# Reshaping a minibinder against a Tatumella fimbrial-type protein

The target is a fimbrial-type adhesion domain-containing protein from Tatumella, possibly just one domain of it.

Target sequence: MRTVFNKKKCFTLLSTTLLMSAMTAHAAKSDSATITISGVVQDTTCQFNTDIYTTTLDSVADTAFKAVGETMSIKEVLVSFTCGSDSTGVKISVAGEVNQDGTDTTAFKDFGGSTGIALRLLASNGSTVLKPSGTSSTSKITLDSNHTGTYTFKAGYVKTADVITPGSFTSVVSLSFNYN

The site spans several strands and neighboring loops and is rich in small residues such as serine, threonine, glycine and valine. The binder is a 72-residue minibinder that starts without a reliable placement on the target.

Starting binder sequence: SAIRISSLLVYKKDDGHYVGIIRIEYDPDDPEARAEAERIAESIKRWLIRRFGIAEEDIHVRDEREERRRRR

Co-folded model of the target and the binder:
């Protein structure tokens, strides 16, 4: 499932990548979407092993969505962290800017130029929606013998309005540790 | 023309205040990409201010090309 977009300078003058004929057929002039998941480092117990987790969703045509609320192009985002020796487990709380396109307040805002589309963040089970409002967290994550934990988020597009306006897609998720 | 947030980092300093760093990649020879990158960075900055109370002067937006030229 790949949108072929040749943003390059290839001299294929009549590149078929100019499939502009479809109404808003592609999500963007830039054929990529970026999801940035970042953490707030707490200096008490746990620390994320990487300061930032970035993935790029595959481009998707607006016509691929059948209805508002449909999700597409789900990818996994693995985060890892290390805790102090007195920790037995931890949850990861998520937060972000709430989507303002349409009425879906469970989706994360698209900061890019596209409209009618937002980020759906899911727990590792692939079905539990993690909300931007700051009240969602993972289940308790058990640490290994080295006091290290990992967690896999799933992230994808969600259609939030009847009309999608193509553009770049960028969403941001803040992670923090929740010890209880 | 792709625009990518290559780094988004929020640190809590020893005094309890936050610092934000946004690194963004785009084609520097594409003025539309630069303008959109600036709009995206501004929107994220405003969200960081609301979410973390970070002072605007403590949010640093880095252009990937500028970062490479400035330091190692």
């Amino acid at each position: 499932m790949r949108t072929v977009f040749n943003k390059k300078k290839c001299f294929t003058l009549l590149s078929t990548t100019l499939l502009m004929s479809a109404m808003t057929a592609h999500a963007a002039k830039s054929d990529s979407a970026t999801i940035t998941i970042s953490g707030v480092v707490q200096d008490t117990t746990c620390q994320f092993n990487t300061d930032i987790y970035t993935t790029t969703l595959d481009s998707v045509a607006d016509t691929a969505f059948k209805a508002v609320g449909e999700t597409m192009s789900i990818k996994e985002v693995l985060v890892s962290f290390t805790c102090g020796s007195d920790s037995t487990g931890v949850k990861i709380s998520v937060a972000g800017e709430v989507n303002q396109d349409g009425t879906d307040t469970t989706a994360f805002k698209d900061f890019g130029g596209s409209t009618g589309i937002a980020l759906r963040l899911l727990a590792s089970n692939g079905s539990t929606v993690l909300k931007p409002s700051g009240t969602s967290s993972t289940s308790k994550i058990t640490l290994d013998s080295n006091h290290t934990g990992t967690y896999t988020f799933k992230a994808g597009y969600v259609k939030t309005a009847d009309v999608i306006t193509p553009g770049s897609f960028t969403s941001v998720v803040s992670l923090s540790f929740n010890y209880n | 023309s792709a625009i990518r947030i290559s780094s988004l980092l929020v640190y809590k300093k020893d005094d309890g205040h936050y610092v934000g760093i946004i690194r963004i990649e785009y084609d520097p020879d594409d003025p539309e990409a630069r303008a959109e990158a600036e709009r995206i960075a501004e929107s994220i900055k405003r969200w960081l201010i609301r979410r973390f109370g970070i002072a605007e002067e403590d949010i640093h937006v880095r252009d990937e090309r500028e970062e490479r030229r400035r330091r190692r």

Every structure and outcome here comes from a structure prediction model, and none from a binding experiment. Each candidate is made from the running best and compared with it.

## L8R and W47I

What happens when the binder's L8, in its first strand, becomes arginine and W47, in its helix, becomes isoleucine? Neither has defined contacts.

The pair is predicted to impair binding and is dropped. With the placement still uncertain, contacts cannot explain the loss.

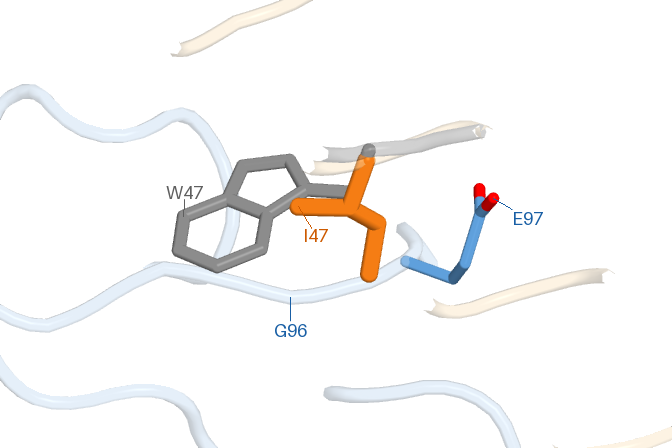
W47I near target G96 and E97, with the old binder laid onto the new pose; old side chains are gray, new ones orange and target residues blue. In every panel, a dashed line is a polar contact in that particular model; the text goes by what most predictions agree on, which may be fewer bonds.

## E36L and I44V

Do two helix mutations matter, one removing the charge of E36 and the other shortening I44, where neither residue has a known partner?

Predicted binding is about the same. No dependable pose emerges, and the starting design remains the running best.

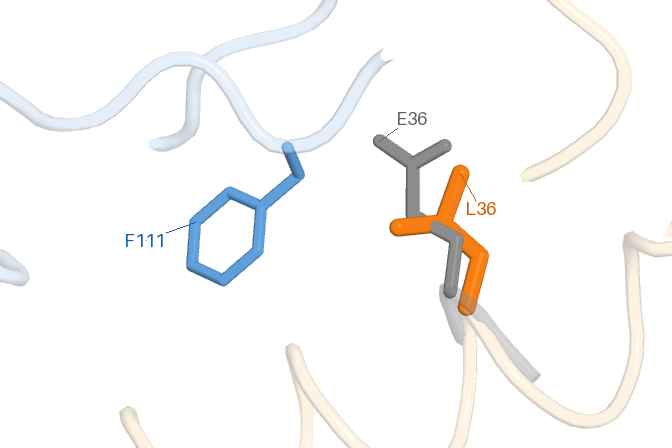
E36L near target F111, with the old binder laid onto the new pose.

## I40V and W47R

How does the unplaced helix fare with a smaller side chain at I40 and a positive charge at W47?

This candidate is predicted to impair binding and is set aside. Its pose is too uncertain to suggest why.

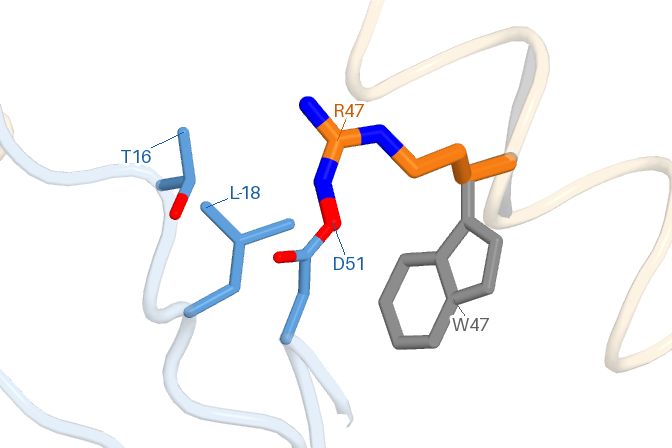
W47R with target T16, L18 and D51, the old binder overlaid on the new pose.

## S1N and L8F

What comes of putting asparagine at the binder's first residue and an aromatic ring at strand residue L8, both without established contacts?

The mutations leave predicted binding essentially unchanged. The binder finds no settled position, and neither is carried forward.

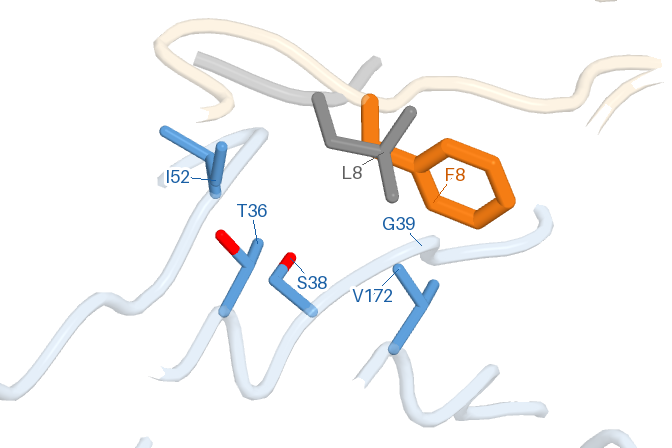
L8F among target T36, S38, G39, I52 and V172.

## K12F and W47R

What if W47R comes with phenylalanine at strand residue K12, which like W47 lacks defined contacts?

These mutations are predicted to impair binding, so neither is kept. The pose remains unresolved, though the recurrence of W47R casts suspicion on it.

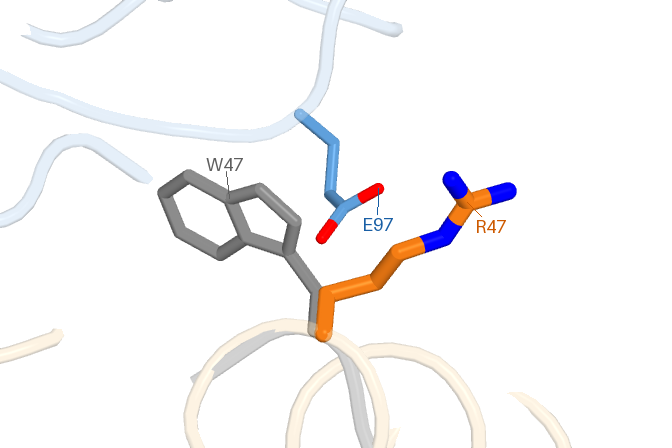
W47R near target E97, with the old binder laid onto the new pose.

## E36S and W47Q

How do neutral polar side chains serve at helix positions E36 and W47, neither of which has an assigned partner?

Again the changes are predicted to impair binding, and they are discarded without yielding a reliable pose. Every candidate so far that replaces W47 has done worse, which suggests the tryptophan matters, although none changes it alone.

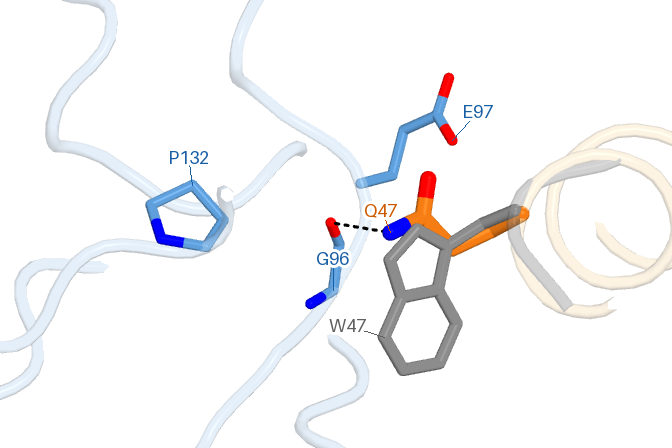
W47Q near target G96, E97 and P132, the old binder overlaid on the new pose.

## I5V and V10I

What follows when the binder's first strand loses one carbon at I5 and gains one at V10, both without defined contacts?

The pair is predicted to improve binding and becomes the running best, now with a credible pose. Binder V5 makes a backbone hydrogen bond to target T36 and rests against T170. Binder I10 lies against target V40 and forms a backbone-to-backbone hydrogen bond with V41.

The binder's strand thus appears to pair with the target's chain. Valine and isoleucine both favor strands, and the exchanged sizes may fit the surface better, but neither mutation can be credited separately.

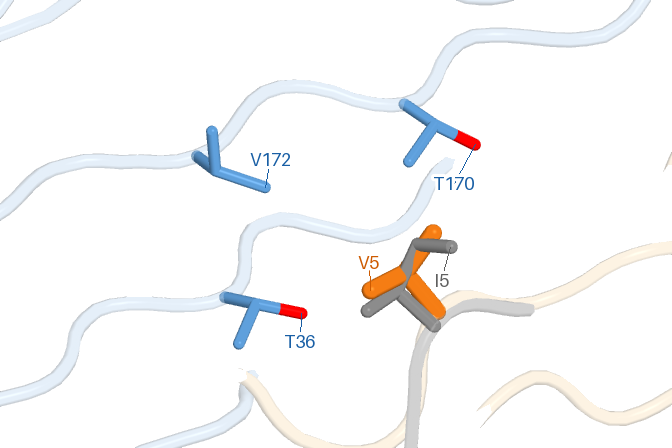
I5V with target T36, T170 and V172, the old binder laid onto the new pose.

## S7A and F52Y

Binder S7 sits against target I52, and binder F52, in the helix, against target V40. What is the effect of removing a hydroxyl from the first and adding one to the second?

Together they are predicted to improve binding greatly, and both are carried forward. Y52 keeps the V40 contact and adds a hydrogen bond to target S174, while A7 only grazes target T36 and I52. The pose shifts, bringing binder K12 against target Q42 and binder R51 against target A95.

Tyrosine plausibly suits a spot with both nonpolar and polar partners, though the smaller alanine may also help the binder settle.

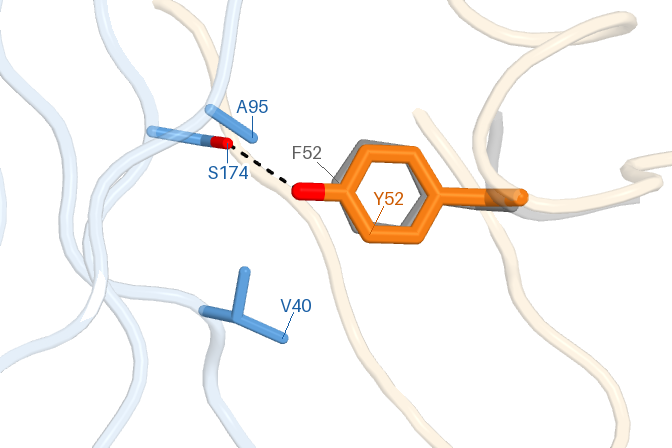
F52Y with target V40, A95 and S174.

## S1F, E36Y and R39A

Binder S1 has no consistent partner, E36 hydrogen-bonds to target S168, and R39 to the backbone of target F111 and G112. What if the first two become aromatic and the third alanine?

This combination is predicted to impair binding severely and is rejected. The binder loses its defined placement, possibly because two polar anchors on the helix are replaced at once.

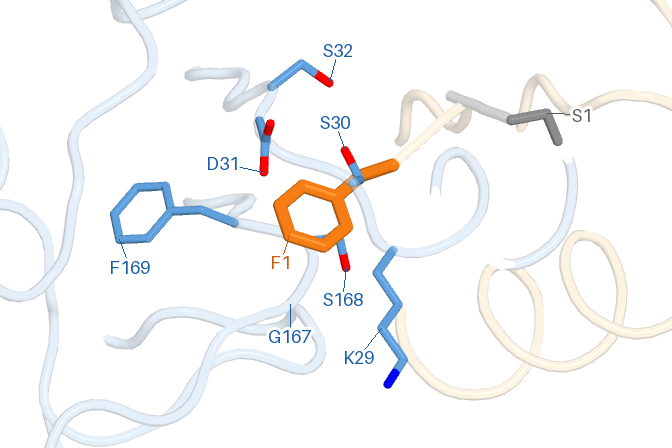
S1F near target K29 to S32 and G167 to F169, with the variant laid onto the earlier pose.

## E36T and R50N

How does the helix respond when E36, bonded to target S168, and R50, in a salt bridge with target E97, both become shorter and neutral?

The changes are predicted to impair binding sharply, and the running best stands. No trustworthy pose remains. Asparagine cannot form the salt bridge and threonine may not reach S168, so either could contribute.

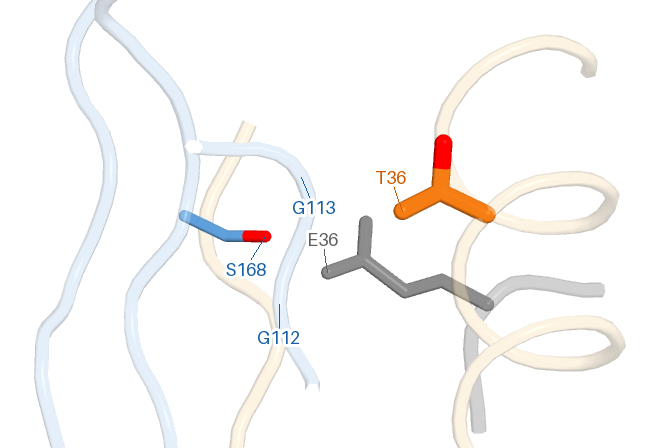
E36T beside target G112, G113 and S168.

## W47H and R50H

Binder W47 lies across target G96, E97 and V172 and hydrogen-bonds to the G96 backbone, while R50 pairs with E97. What does histidine do at both positions?

It is predicted to impair binding heavily, leaving the pose uncertain, and the candidate is dropped. Histidine offers less surface than tryptophan and is mostly uncharged at neutral pH, so it probably fills neither role.

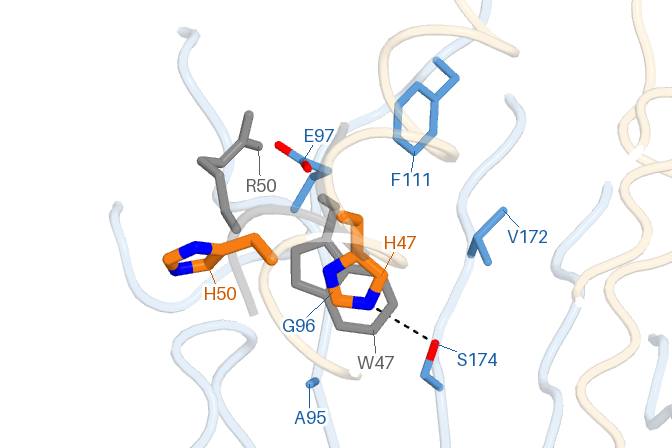
W47H and R50H with target A95, G96, E97, F111, V172 and S174.

## R50F

What if only R50, the partner of target E97, is changed, this time to phenylalanine?

The mutation is predicted to impair binding and is not kept. F50 makes no lasting contact with the target. This single change points to the value of the salt bridge, since a nonpolar ring has little to offer a carboxylate.

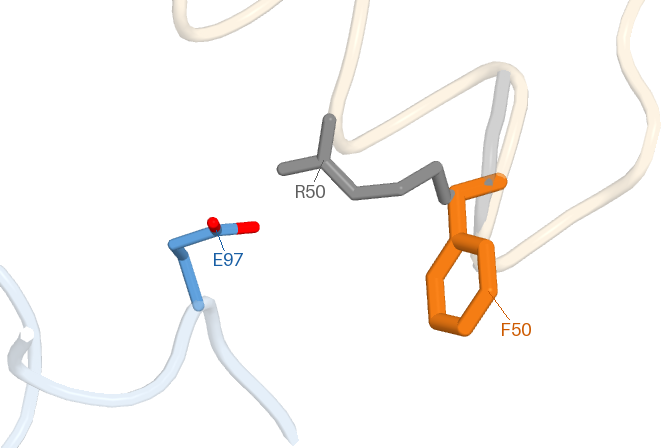
R50F near target E97.

## S6E, E32R and R50E

Binder S6 brushes target I52 and T54, E32 has no regular contact, and R50 bridges to target E97. How does altering the charge at all three play out?

The trio is predicted to impair binding strongly and is abandoned. The placement becomes unreliable. Glutamate at position 50 would likely repel E97, although the other mutations may add to the damage.

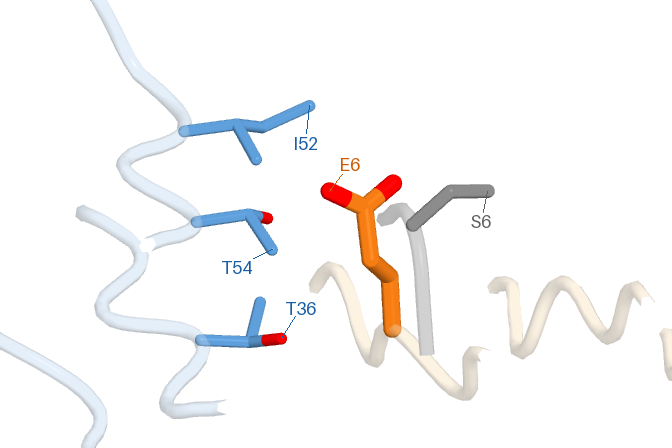
S6E near target T36, I52 and T54, the variant overlaid on the earlier pose.

## A7L, R39K and I44R

Binder A7 lightly meets target T36 and I52, R39 bonds to the backbone of target F111 and G112, and I44 leans on F111. What do leucine, lysine and arginine bring to these respective positions?

They are predicted to impair binding by a wide margin, and none is retained. With no clear pose, the cause is uncertain: arginine puts a charge into a nonpolar contact, leucine may crowd the strand, and lysine may not reproduce the hydrogen bonds of R39.

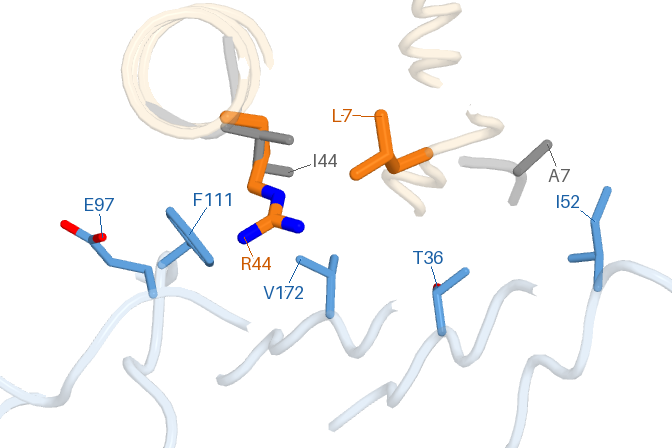
I44R and A7L with target T36, I52, E97, F111 and V172, the variant laid onto the earlier pose.

## S43G

Helix residue S43 rests against target F111. What happens when its side chain is removed?

Glycine here is predicted to improve binding and joins the running best. G43 has only slight contact with F111, while neighboring I44 gains contact with target V172. Glycine usually destabilizes a helix, but the space it frees may let this one sit closer to the target's nonpolar residues.

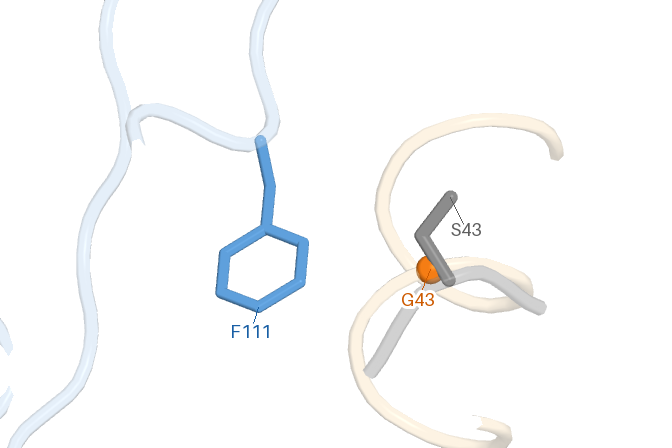
S43G beside target F111.

## I3Q and Y52I

Binder loop residue I3 skims target S32 and T34, and Y52 engages target V40 and S174. How do glutamine and isoleucine compare?

The two are predicted to impair binding greatly and are discarded. Neither new residue holds a target contact, and the pose shifts. Binder K12 loses its backbone bond with target V41 and its contact with Q42, while binder R51 leaves target A95 to touch S133 and bond to its backbone.

Losing the tyrosine's ring and hydroxyl seems the likelier cause, though I3Q is not ruled out.

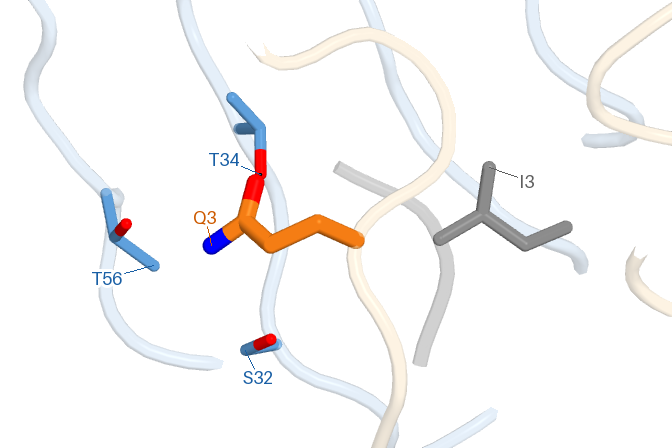
I3Q near target S32, T34 and T56.

## A2N, I24M and R51F

Binder A2 just reaches target S32, I24 in the second strand has no stable target contact, and R51 lies against target A95. What results from asparagine, methionine and phenylalanine at these positions?

This candidate is predicted to improve binding and becomes the running best. F51 contacts both A95 and G134 of the target, and binder V5 gains packing against target T36. N2 still only grazes S32, and M24 finds no steady partner.

A flat ring may suit the small alanine and glycine better than a charged side chain does, but the three mutations are not tested apart.

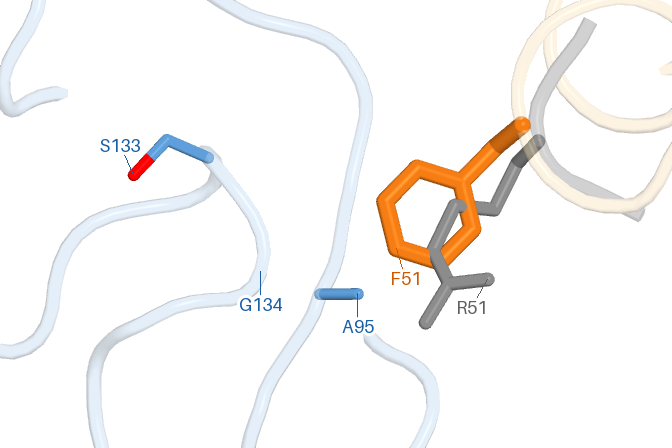
R51F with target A95, S133 and G134.

## D14K

Does reversing the charge of D14, a binder loop residue with no persistent target contact, make a difference?

Predicted binding stays about level, and the mutation is not adopted. K14 also fails to engage the target, which probably explains the indifference.

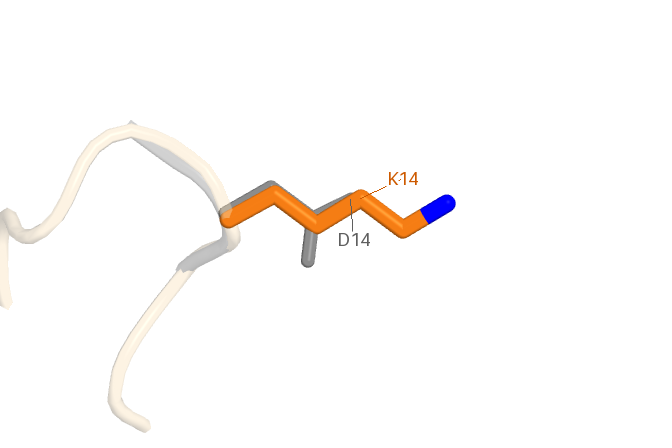
D14K, with no target residue close enough to be drawn.

## The final design and what the target wants

The best design overall carries A2N, I5V, S7A, V10I, I24M, S43G, R51F and F52Y. It is predicted to bind far better than the start, with a confidently modelled interface.

Final binder sequence: SNIRVSALLIYKKDDGHYVGIIRMEYDPDDPEARAEAERIAEGIKRWLIRFYGIAEEDIHVRDEREERRRRR

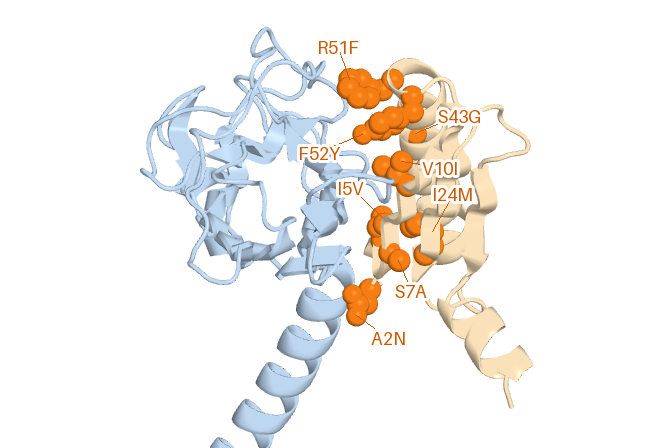
The final complex, with the target pale blue, the binder pale orange and side chains that differ from the start as orange spheres.

The predictions favor a binder strand running along target T34 to Q42. Binder V5 and L8 make backbone hydrogen bonds to target T36 and S38, and I10 and K12 pair with the backbone of target V41. Medium-sized nonpolar side chains suit positions 5, 8 and 10, with a small one at 7. Binder R4, L9 and Y11 add contacts with target T34, I52 and V41, respectively.

On the helix, they favor aliphatic I40 and I44 against target F111, with glycine at 43 leaving room. Three aromatic residues cover the adjoining surface: W47 over target A95 to E97 and V172, F51 against A95 and G134, and Y52 on V40 with a hydrogen bond to S174. Polar anchors complete the interface, with binder E36 bonding to target S168 and the G113 backbone, and positively charged R50 pairing with target E97.

The clearest thing to avoid is losing that salt bridge. The predictions also weigh against replacing W47, Y52 or R39, or putting a charge at 44, though those warnings come only from candidates with several mutations.